Target, an ACT domain-containing protein from Acetoanaerobium: MQTNVQVNLISGIDSALRAVTMLRRKGIKFYEISIYSTSLSLIIPIETESIVRAQLSKLSDIEVLVN

Starting antibody Fv: VH: QVQLVQSGAEVKKPGSSVKVSCKASGGTLSNYLVGWVRQAPGQGLEWVGSVNVYFGLTNYARKFQGRVTITADKSSNIAYMELTSLRFEDTAVYYCARDPGGALLDDESDDDDDDEVWGQGTTVTVSS VL: QSALTQPPSASGSPGQSVTISCTGTYNDFKYFLPVSWYQQHAGKVPKLMIFEDSNRASGVPDRFSGSKSGNTASLTVSGLQAEDEADYYCSSFDLILQEVVFGGGTKLTVL

Predicted structure:
């Protein structure tokens, strides 16, 4: 019942924190959050994946990777 | 003009359960995160848990895991927090709050992104 | 045993500035999301003052300001007034615990 969303970060860790903050504010549940210098990996409930990808795509300082 | 109105004060015996309600008027809960925070007499704020009303997904503080159930009914616009196996240290004021930003639908519903709304609080007293 | 540590009290005279600190238990700030600050007058519900480290909530005077540097967030109240006497709590989301956490609170006294 989980899925992985992977994200490239253009502005490093600040981009990751901004993305996670936006998603948390919208009530997204995270099973796991992994922040690296150039990437962010999220483990989320599968039912939230399409909305999470849509919300992340609005951010200009990241790139959401297609699996 | 969203208001959260909570159920009235409760006096409970140790080992029993309490279920506090939180009804929204002048707005909706259906696309929001609803959180529950408590405050024991003379103490600080303590997060209990939350529910994402759109997905029905919950997140509980580990301290309450196994004793707390947070739910919401979209059609009645009411959120609930139930705490079981009550102890004297569960005596507190319990608050509900609707987080800003709306749920994870499109941006058309987020005119009030920075407005956080709190209920008036429900006093739960655990006494023998 | 909050994951966020605040001094239990702070004080200042009218017109002065007071800064309240909020320090996380992890040394790497990426384990805490941006900080919020709440004001609570005695017997009242908490009121959000600052969100995302430094943004004032609607209707909050600009003499309230927030900042974060390293693993410490700060709330500064300038031009201190008698009505600023209240308890102040910092709050964040702990990414390791996956929980909202509050600091222990700081009682601000206006002398």
């Amino acid at each position: 019942m989980q899925t992985n969303v992977q994200v490239n970060l253009i502005s490093g860790i600040d981009s990751a924190l901004r993305a996670v903050t936006m998603l948390r504010r919208k009530g997204i549940k995270f099973y796991e959050i992994s922040i690296y210098s150039t990437s962010l990996s999220l483990i989320i409930p599968i039912e939230t994946e399409s909305i999470v990808r849509a919300q992340l795509s609005k951010l200009s300082d990241i790139e959401v990777l297609v699996n | 003009q969203v208001q959260l109105v909570q159920s009235g004060a409760e006096v409970k015996k140790p080992g029993s359960s309490v279920k506090v309600s939180c009804k929204a008027s002048g707005g909706t809960l259906s696309n929001y995160l609803v959180g529950w925070v408590r405050q024991a007499p003379g103490q600080g704020l303590e997060w209990v848990g939350s529910v994402n009303v759109y997905f029905g997904l919950t997140n509980y503080a580990r301290k309450f895991q196994g004793r707390v159930t947070i739910t919401a009914d979209k059609s009645s616009n009411i959120a609930y927090m139930e705490l079981t196996s009550l102890r004297f240290e569960d005596t507190a004021v319990y608050y509900c709050a609707r987080d800003p930003g709306g749920a994870l639908l499109d941006d058309e519903s987020d005119d009030d992104d920075d407005d956080e709304v709190w209920g008036q609080g429900t006093t739960v007293t655990v006494s023998s | 045993q909050s994951a966020l540590t605040q001094p239990p009290s702070a004080s200042g005279s009218p017109g002065q500035s007071v800064t309240i600190s909020c320090t996380g238990t992890y040394n790497d700030f990426k384990y805490f999301l941006p900080v919020s600050w709440y004001q609570q007058h005695a017997g009242k519900v908490p009121k959000l003052m600052i969100f995302e480290d430094s943004n004032r909530a609607s209707g909050v005077p600009d003499r309230f300001s927030g900042s974060k540097s390293g693993n410490t967030a700060s709330l500064t109240v300038s031009g201190l007034q008698a009505e600023d006497e209240a308890d102040y709590y910092c709050s964040s989301f702990d990414l390791i615990l996956q929980e909202v956490v509050f600091g222990g609170g700081t009682k601000l006294t206006v002398l």

The site centred on a target helix and the loop after it. Light-chain Leu33, Pro34 and Phe93 lay along target Val20, Thr21 and Arg24, while heavy-chain Leu33, Asn52 and Leu57 met the loop at Gly27 and Lys29. Heavy-chain Phe55 rested on a second helix at target Glu47, Thr48 and Ile51, and acidic antibody residues paired with target Arg25, Lys26 and Lys58. Numbering runs sequentially along each chain. All structures and outcomes were computed predictions, not laboratory measurements.

In trial 1, light-chain Lys30→Trp left predicted binding essentially unchanged and was not kept. This CDR-L1 lysine had leaned against target Ile13, whereas tryptophan found no lasting partner, suggesting that the contact mattered little in the starting design.

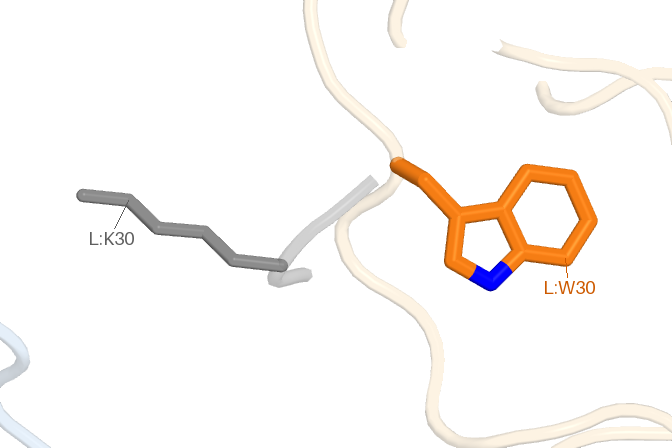
Light-chain Lys30→Trp is shown with the old side chain gray and the new one orange; target residues, blue in close-ups, are too distant to appear. Throughout, dashed lines are the polar contacts of just the one model drawn; the text goes by what most predictions agree on, which may be fewer bonds.

Trial 2, light-chain Phe93→Lys, ranked far worse and was discarded. The CDR-L3 ring had rested against target Arg24, and with lysine the complex could not be modelled reliably. Replacing a flat, nonpolar surface with a positive charge beside an arginine was probably unfavorable.

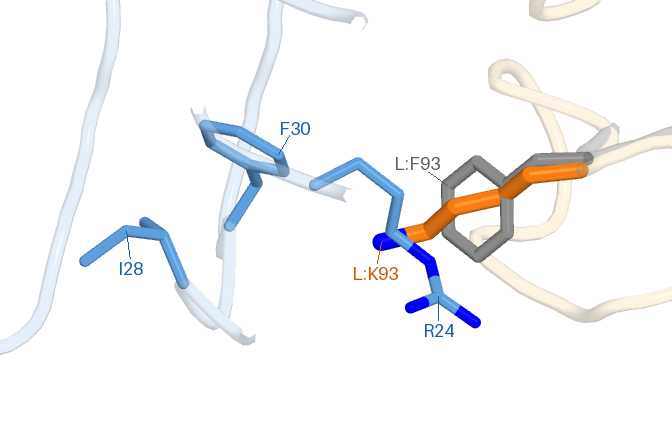
Light-chain Phe93→Lys is overlaid on the earlier pose beside target Arg24, Ile28 and Phe30.

In trial 3, light-chain Phe29→Pro improved predicted binding and became the running best. Phenylalanine had only grazed target Leu17, and proline made no persistent contact. Around it, however, light-chain Lys30 gained a salt bridge to target Asp14, and light-chain Tyr31 and Leu33 settled against Leu17. Light-chain Leu33 left target Val20 and Arg24, and heavy-chain Asn52 lost its hydrogen bond to target Gly27. Proline restricts the backbone and may have helped by reshaping CDR-L1.

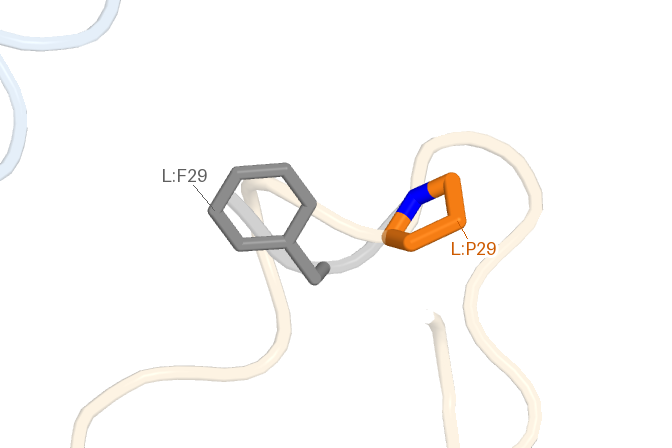
Light-chain Phe29→Pro is shown with no target residue near enough to draw.

Trial 4 combined heavy-chain Leu57→Asn and Gly101→Lys with light-chain Gln98→Phe; the set was predicted to be very harmful and was dropped. Leu57 had touched target Pro45, while Gly101 and Gln98 had hydrogen-bonded to the target backbone at Lys26 and Phe30, respectively. No dependable pose emerged. Lost nonpolar contact, crowding and a lost hydrogen bond were all possible causes.

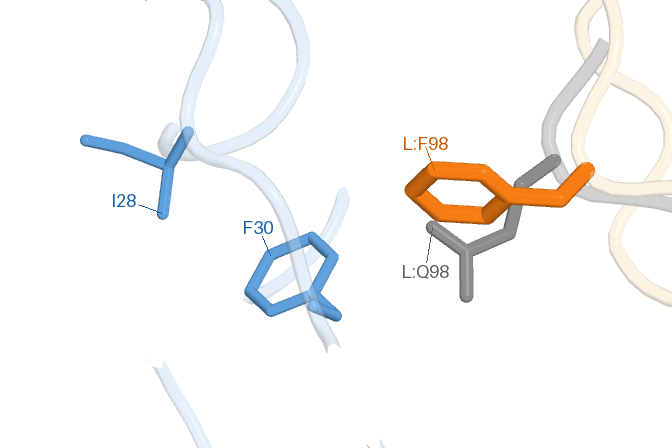
Light-chain Gln98→Phe is overlaid on the earlier pose beside target Ile28 and Phe30.

In trial 5, heavy-chain Phe55→Lys with light-chain Tyr31→Trp and Leu95→Val greatly reduced predicted binding and was not adopted. Phe55 had covered target Glu47, Thr48 and Ile51, Tyr31 had met target Ile13 and Leu17, and Leu95 had met target Ile33. The variant's placement was uncertain, perhaps because several largely hydrophobic contacts were disturbed at once.

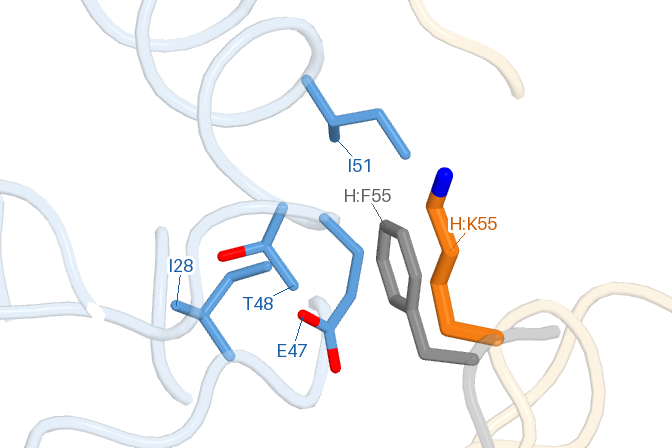
Heavy-chain Phe55→Lys appears with target Ile28, Glu47, Thr48 and Ile51.

Trial 6 introduced heavy-chain Pro100→Asp and Asp106→Leu with light-chain Glu52→Asp, which together were predicted to be harmless but were not retained. Neither CDR-H3 position had much contact before or after. In CDR-L2, the shorter aspartate only brushed target Arg25, where glutamate had formed a salt bridge. Heavy-chain Asp107 also lost its bridge to target Lys58. Either these ion pairs mattered little, or new contacts at target Gly27 and Val20 compensated.

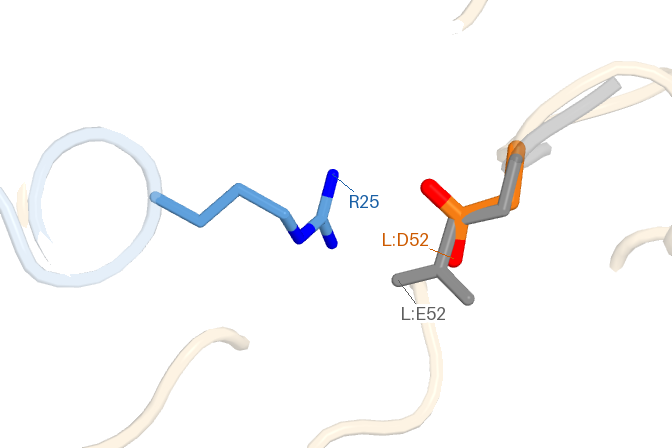
Light-chain Glu52→Asp appears beside target Arg25.

In trial 7, light-chain Lys30→Arg and Glu52→Asn ranked better, and both were carried forward. Arginine kept the contact with target Ile13 but not the salt bridge to Asp14, and asparagine gave up the bridge to target Arg25. Heavy-chain Gly102 meanwhile gained a backbone-to-backbone hydrogen bond with Arg25. The contacts did not clearly explain the gain, although both salt bridges appeared dispensable.

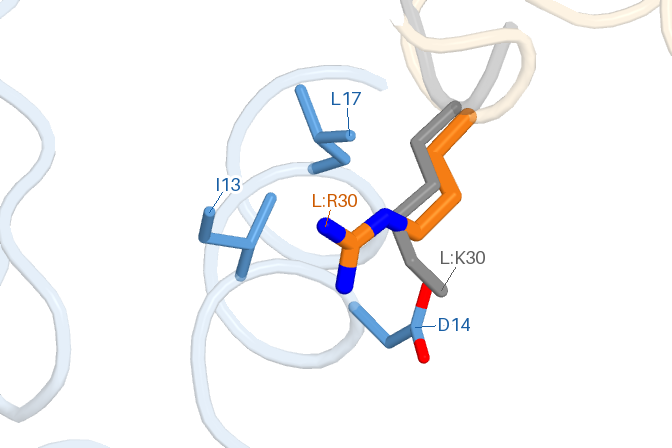
Light-chain Lys30→Arg is shown with target Ile13, Asp14 and Leu17.

Trial 8, heavy-chain Asn52→Leu, sharply reduced predicted binding and was rejected. This CDR-H2 asparagine had hydrogen-bonded to the backbone of target Gly27 in the running best, and the variant could not be placed with confidence. Leucine is similar in size but has no polar group, so the exposed target backbone probably needed a polar partner here.

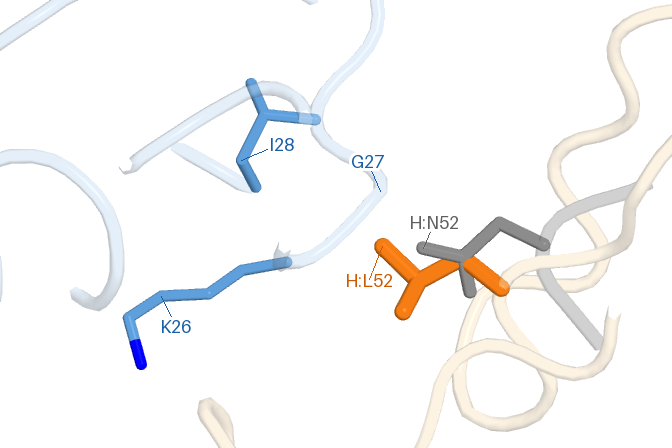
Heavy-chain Asn52→Leu appears with target Lys26, Gly27 and Ile28.

Trial 9 combined heavy-chain Leu33→Asn and Asp99→Leu with light-chain Leu33→Phe; the set was predicted to be helpful and became the running best. Heavy-chain Leu33, in CDR-H1, had scarcely reached target Gly27, whereas asparagine hydrogen-bonded to the backbone of target Arg24 and Arg25 and nestled against Arg25, Lys26 and Gly27. Heavy-chain Leu99 surrendered a salt bridge to Arg25.

Light-chain Phe33 replaced glancing contacts at target Leu17 and Thr21 with firm ones at Leu17 and Val20. Nearby, light-chain Tyr31 moved from target Leu17 to Ile35, and light-chain Pro34 reached target Leu17 and Arg18, although heavy-chain Gly102 and light-chain Gln98 each lost a hydrogen bond. A polar group facing backbone and a larger ring facing nonpolar residues could both have contributed.

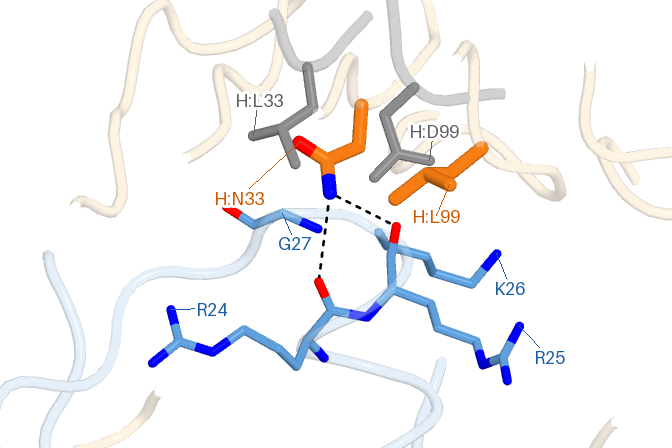
Heavy-chain Leu33→Asn and Asp99→Leu are shown with target Arg24, Arg25, Lys26 and Gly27.

In trial 10, heavy-chain Leu105→Phe ranked far worse and was set aside. The CDR-H3 leucine had no consistent partner, and phenylalanine reached target Ile51. However, the antibody moved on the target and, despite gains elsewhere, heavy-chain Asn33 lost its close fit against target Arg25 through Gly27. The added hydrophobic contact apparently came at the cost of a better overall seating.

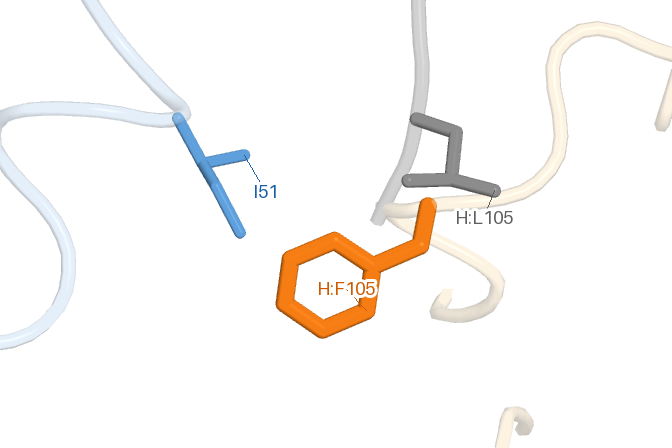
Heavy-chain Leu105→Phe appears beside target Ile51.

Trial 11, the reversion light-chain Phe33→Leu, reduced predicted binding, so phenylalanine stayed. Leucine held target Leu17 but not Val20, and heavy-chain Asn33 again loosened from target Arg25 through Gly27, although other contacts formed. This isolated a benefit of the phenylalanine from trial 9, whose broader ring may have steadied the whole interface by spanning a turn of the target helix.

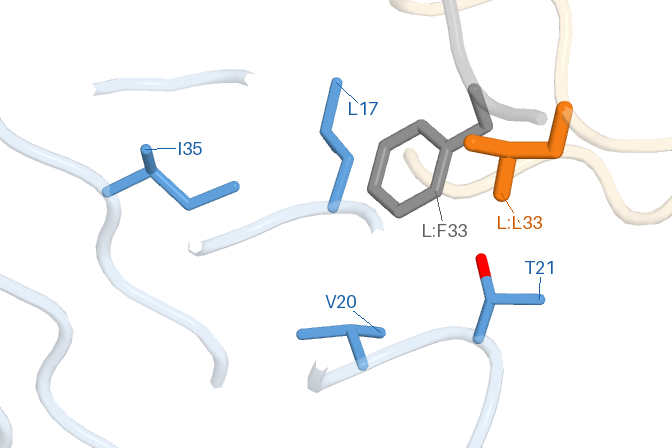
Light-chain Phe33→Leu is shown with target Leu17, Val20, Thr21 and Ile35.

In trial 12, heavy-chain Thr58→Ile, Asn59→Arg and Gly101→Thr were predicted to be strongly harmful together and were not kept. The backbones of Thr58 and Gly101 had hydrogen-bonded to target Lys29 and Lys26, and Asn59 had lain against target Arg24. The resulting pose was unreliable. Repulsion between arginines or crowding at the former glycine was plausible, but neither was tested alone.

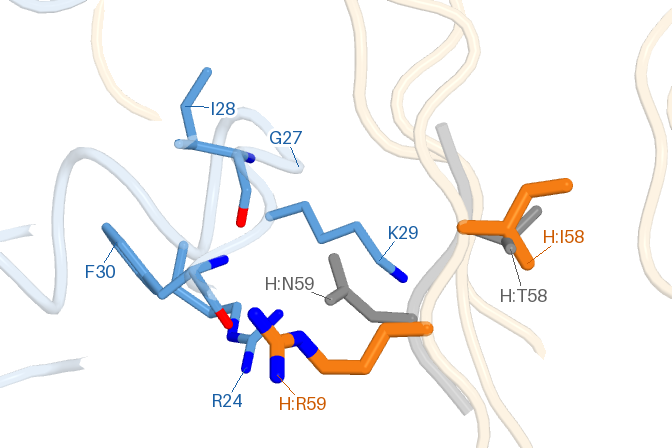
Heavy-chain Asn59→Arg and Thr58→Ile are overlaid on the earlier pose beside target Arg24 and Gly27 through Phe30.

Trial 13 paired heavy-chain Gly102→Ser with light-chain Phe93→Trp and ranked far worse, leaving the running best in place. Serine gained a backbone hydrogen bond to target Lys26, and tryptophan retained phenylalanine's contacts with target Val20, Arg24 and Ile33. The losses lay nearby: light-chain Tyr31 pulled away from target Ile13 and Ile35, and light-chain Leu95 from Ile35. The bulkier ring may have displaced its neighbors, though the serine could not be excluded.

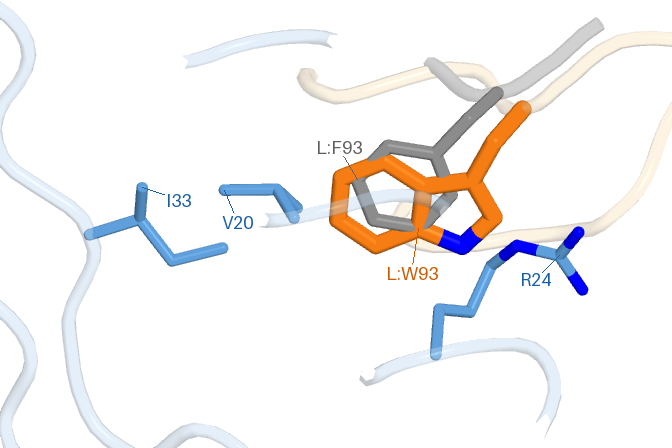
Light-chain Phe93→Trp appears with target Val20, Arg24 and Ile33.

In trial 14, heavy-chain Asp106→Glu and Ser109→Arg left predicted binding about the same and were not carried forward. Neither CDR-H3 position engaged the target consistently before or after, which probably explained why an added positive charge was tolerated.

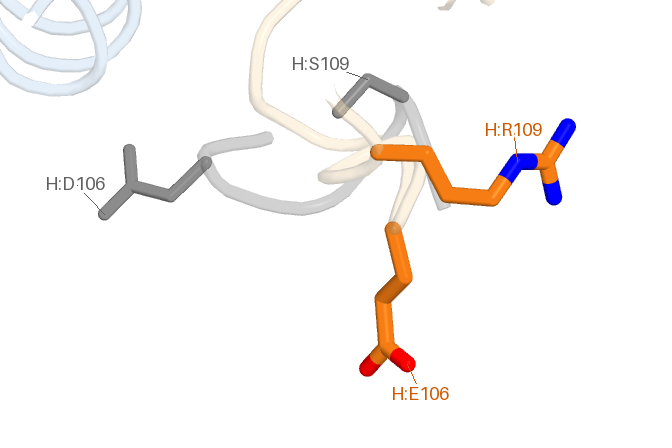
Heavy-chain Asp106→Glu and Ser109→Arg are shown with no target residue close enough to draw.

Trial 15, light-chain Tyr31→Leu and Phe33→Leu, greatly reduced predicted binding and was discarded. Tyrosine had contacted target Ile13 and Ile35 and hydrogen-bonded to the Ile35 backbone, while phenylalanine had spanned target Leu17 and Val20. Both leucines reached only Leu17, and heavy-chain Asn33 lost its snug fit. The drop exceeded that for Phe33→Leu alone, suggesting that tyrosine's reach and hydrogen bonding also mattered.

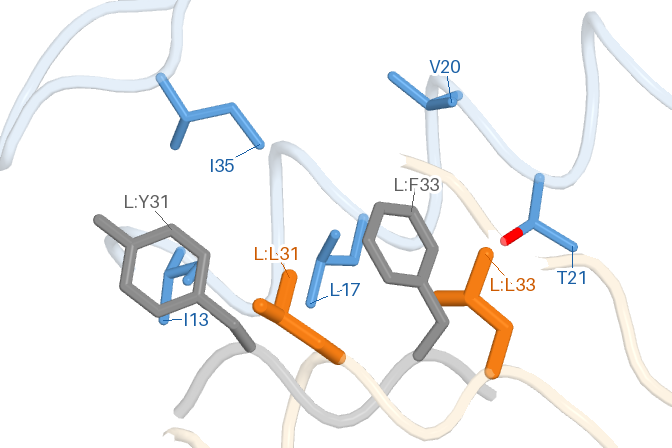
Light-chain Tyr31→Leu and Phe33→Leu appear with target Ile13, Leu17, Val20, Thr21 and Ile35.

In trial 16, heavy-chain Gly101→Arg and Asp107→Tyr with light-chain Phe33→Ile ranked far worse and were dropped. Arginine lost glycine's backbone hydrogen bond to target Lys26, and isoleucine kept target Leu17 but lost Val20. Tyrosine, replacing an unengaged aspartate, hydrogen-bonded to target Arg18 and lay against Arg18, Met22 and Leu59. As in trial 10, new contacts accompanied a displaced antibody and a looser fit at heavy-chain Asn33.

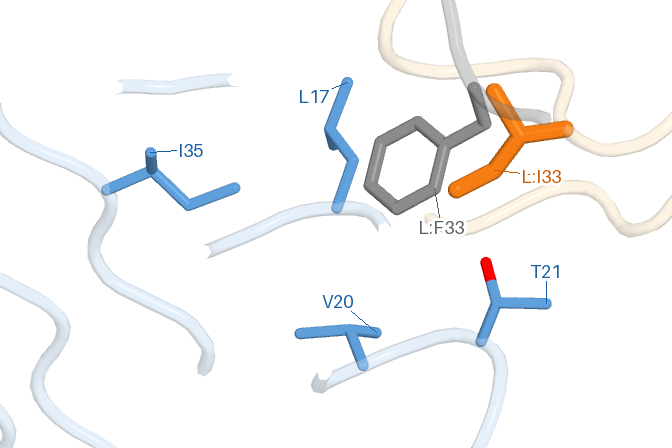
Light-chain Phe33→Ile is shown with target Leu17, Val20, Thr21 and Ile35.

Trial 17, heavy-chain Phe55→Thr and Thr58→Trp, was predicted to be very harmful and was rejected. Tryptophan preserved the backbone hydrogen bond to target Lys29, but the small threonine lost phenylalanine's hold on target Glu47, Thr48 and Ile51. Contacts around target Lys26 rearranged, and light-chain Pro34 left target Leu17 and Arg18. Loss of the Phe55 ring was the likelier cause, consistent with trial 5, though neither trial isolated it.

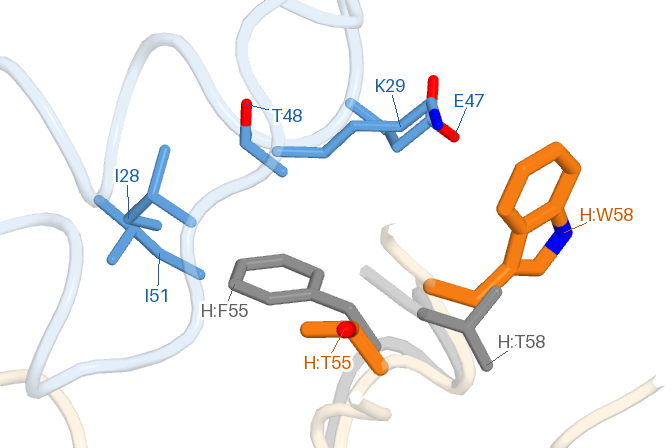
Heavy-chain Phe55→Thr and Thr58→Trp appear with target Ile28, Lys29, Glu47, Thr48 and Ile51.

In trial 18, heavy-chain Tyr54→Phe was predicted to be harmless, and the running best stood. Both CDR-H2 rings rested against target Ile51, so the hydroxyl appeared to add little.

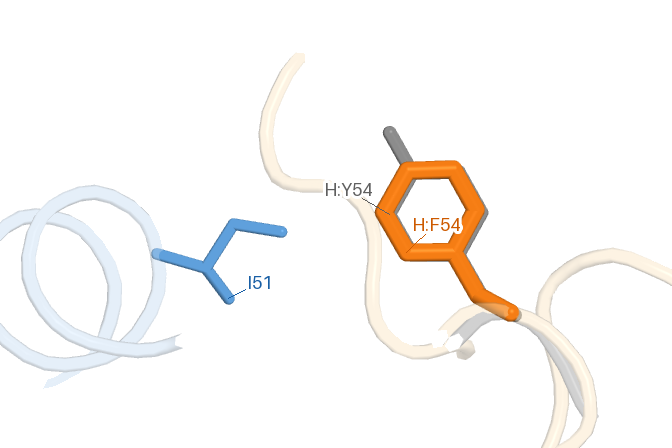
Heavy-chain Tyr54→Phe appears beside target Ile51.

The best design overall came from trial 9 and ranked far better than the start, with a confidently predicted interface. It carried heavy-chain Leu33→Asn and Asp99→Leu, and light-chain Phe29→Pro, Lys30→Arg, Leu33→Phe and Glu52→Asn.

Final design: VH: QVQLVQSGAEVKKPGSSVKVSCKASGGTLSNYNVGWVRQAPGQGLEWVGSVNVYFGLTNYARKFQGRVTITADKSSNIAYMELTSLRFEDTAVYYCARLPGGALLDDESDDDDDDEVWGQGTTVTVSS VL: QSALTQPPSASGSPGQSVTISCTGTYNDPRYFFPVSWYQQHAGKVPKLMIFNDSNRASGVPDRFSGSKSGNTASLTVSGLQAEDEADYYCSSFDLILQEVVFGGGTKLTVL

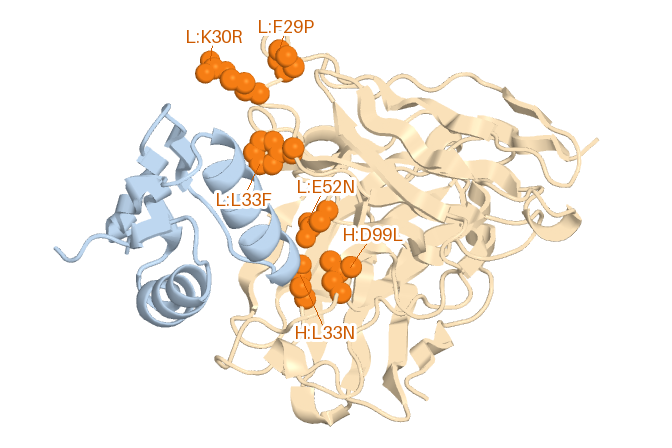
The whole final complex is shown with the target pale blue, the binder pale orange and the side chains that differ from the start as orange spheres.

The predictions favored aromatic side chains of the appropriate size over the nonpolar surface formed by target Ile13, Leu17, Val20, Ile33 and Ile35. Light-chain Tyr31, Phe33 and Phe93 supplied them, flanked by Pro34 and Leu95 and probably supported by Pro29. Along the target backbone from Arg24 to Gly27, they favored small hydrogen-bonding residues, heavy-chain Asn33 and Asn52. Heavy-chain Gly101 also seemed worth keeping, although it was only ever replaced alongside other mutations. At target Ile51, the preferred arrangement had heavy-chain Phe55 beside either tyrosine or phenylalanine at position 54.

The predictions disfavored aliphatic replacements for the CDR-L1 rings, leucine at heavy-chain position 52, positive charge beside target Arg24, and bulky CDR-H3 additions that gained contacts while unseating the antibody. Although the site was rich in arginine and lysine, several salt bridges were lost as the design improved. The favored binder relied instead on close nonpolar fit and hydrogen bonds to the target backbone.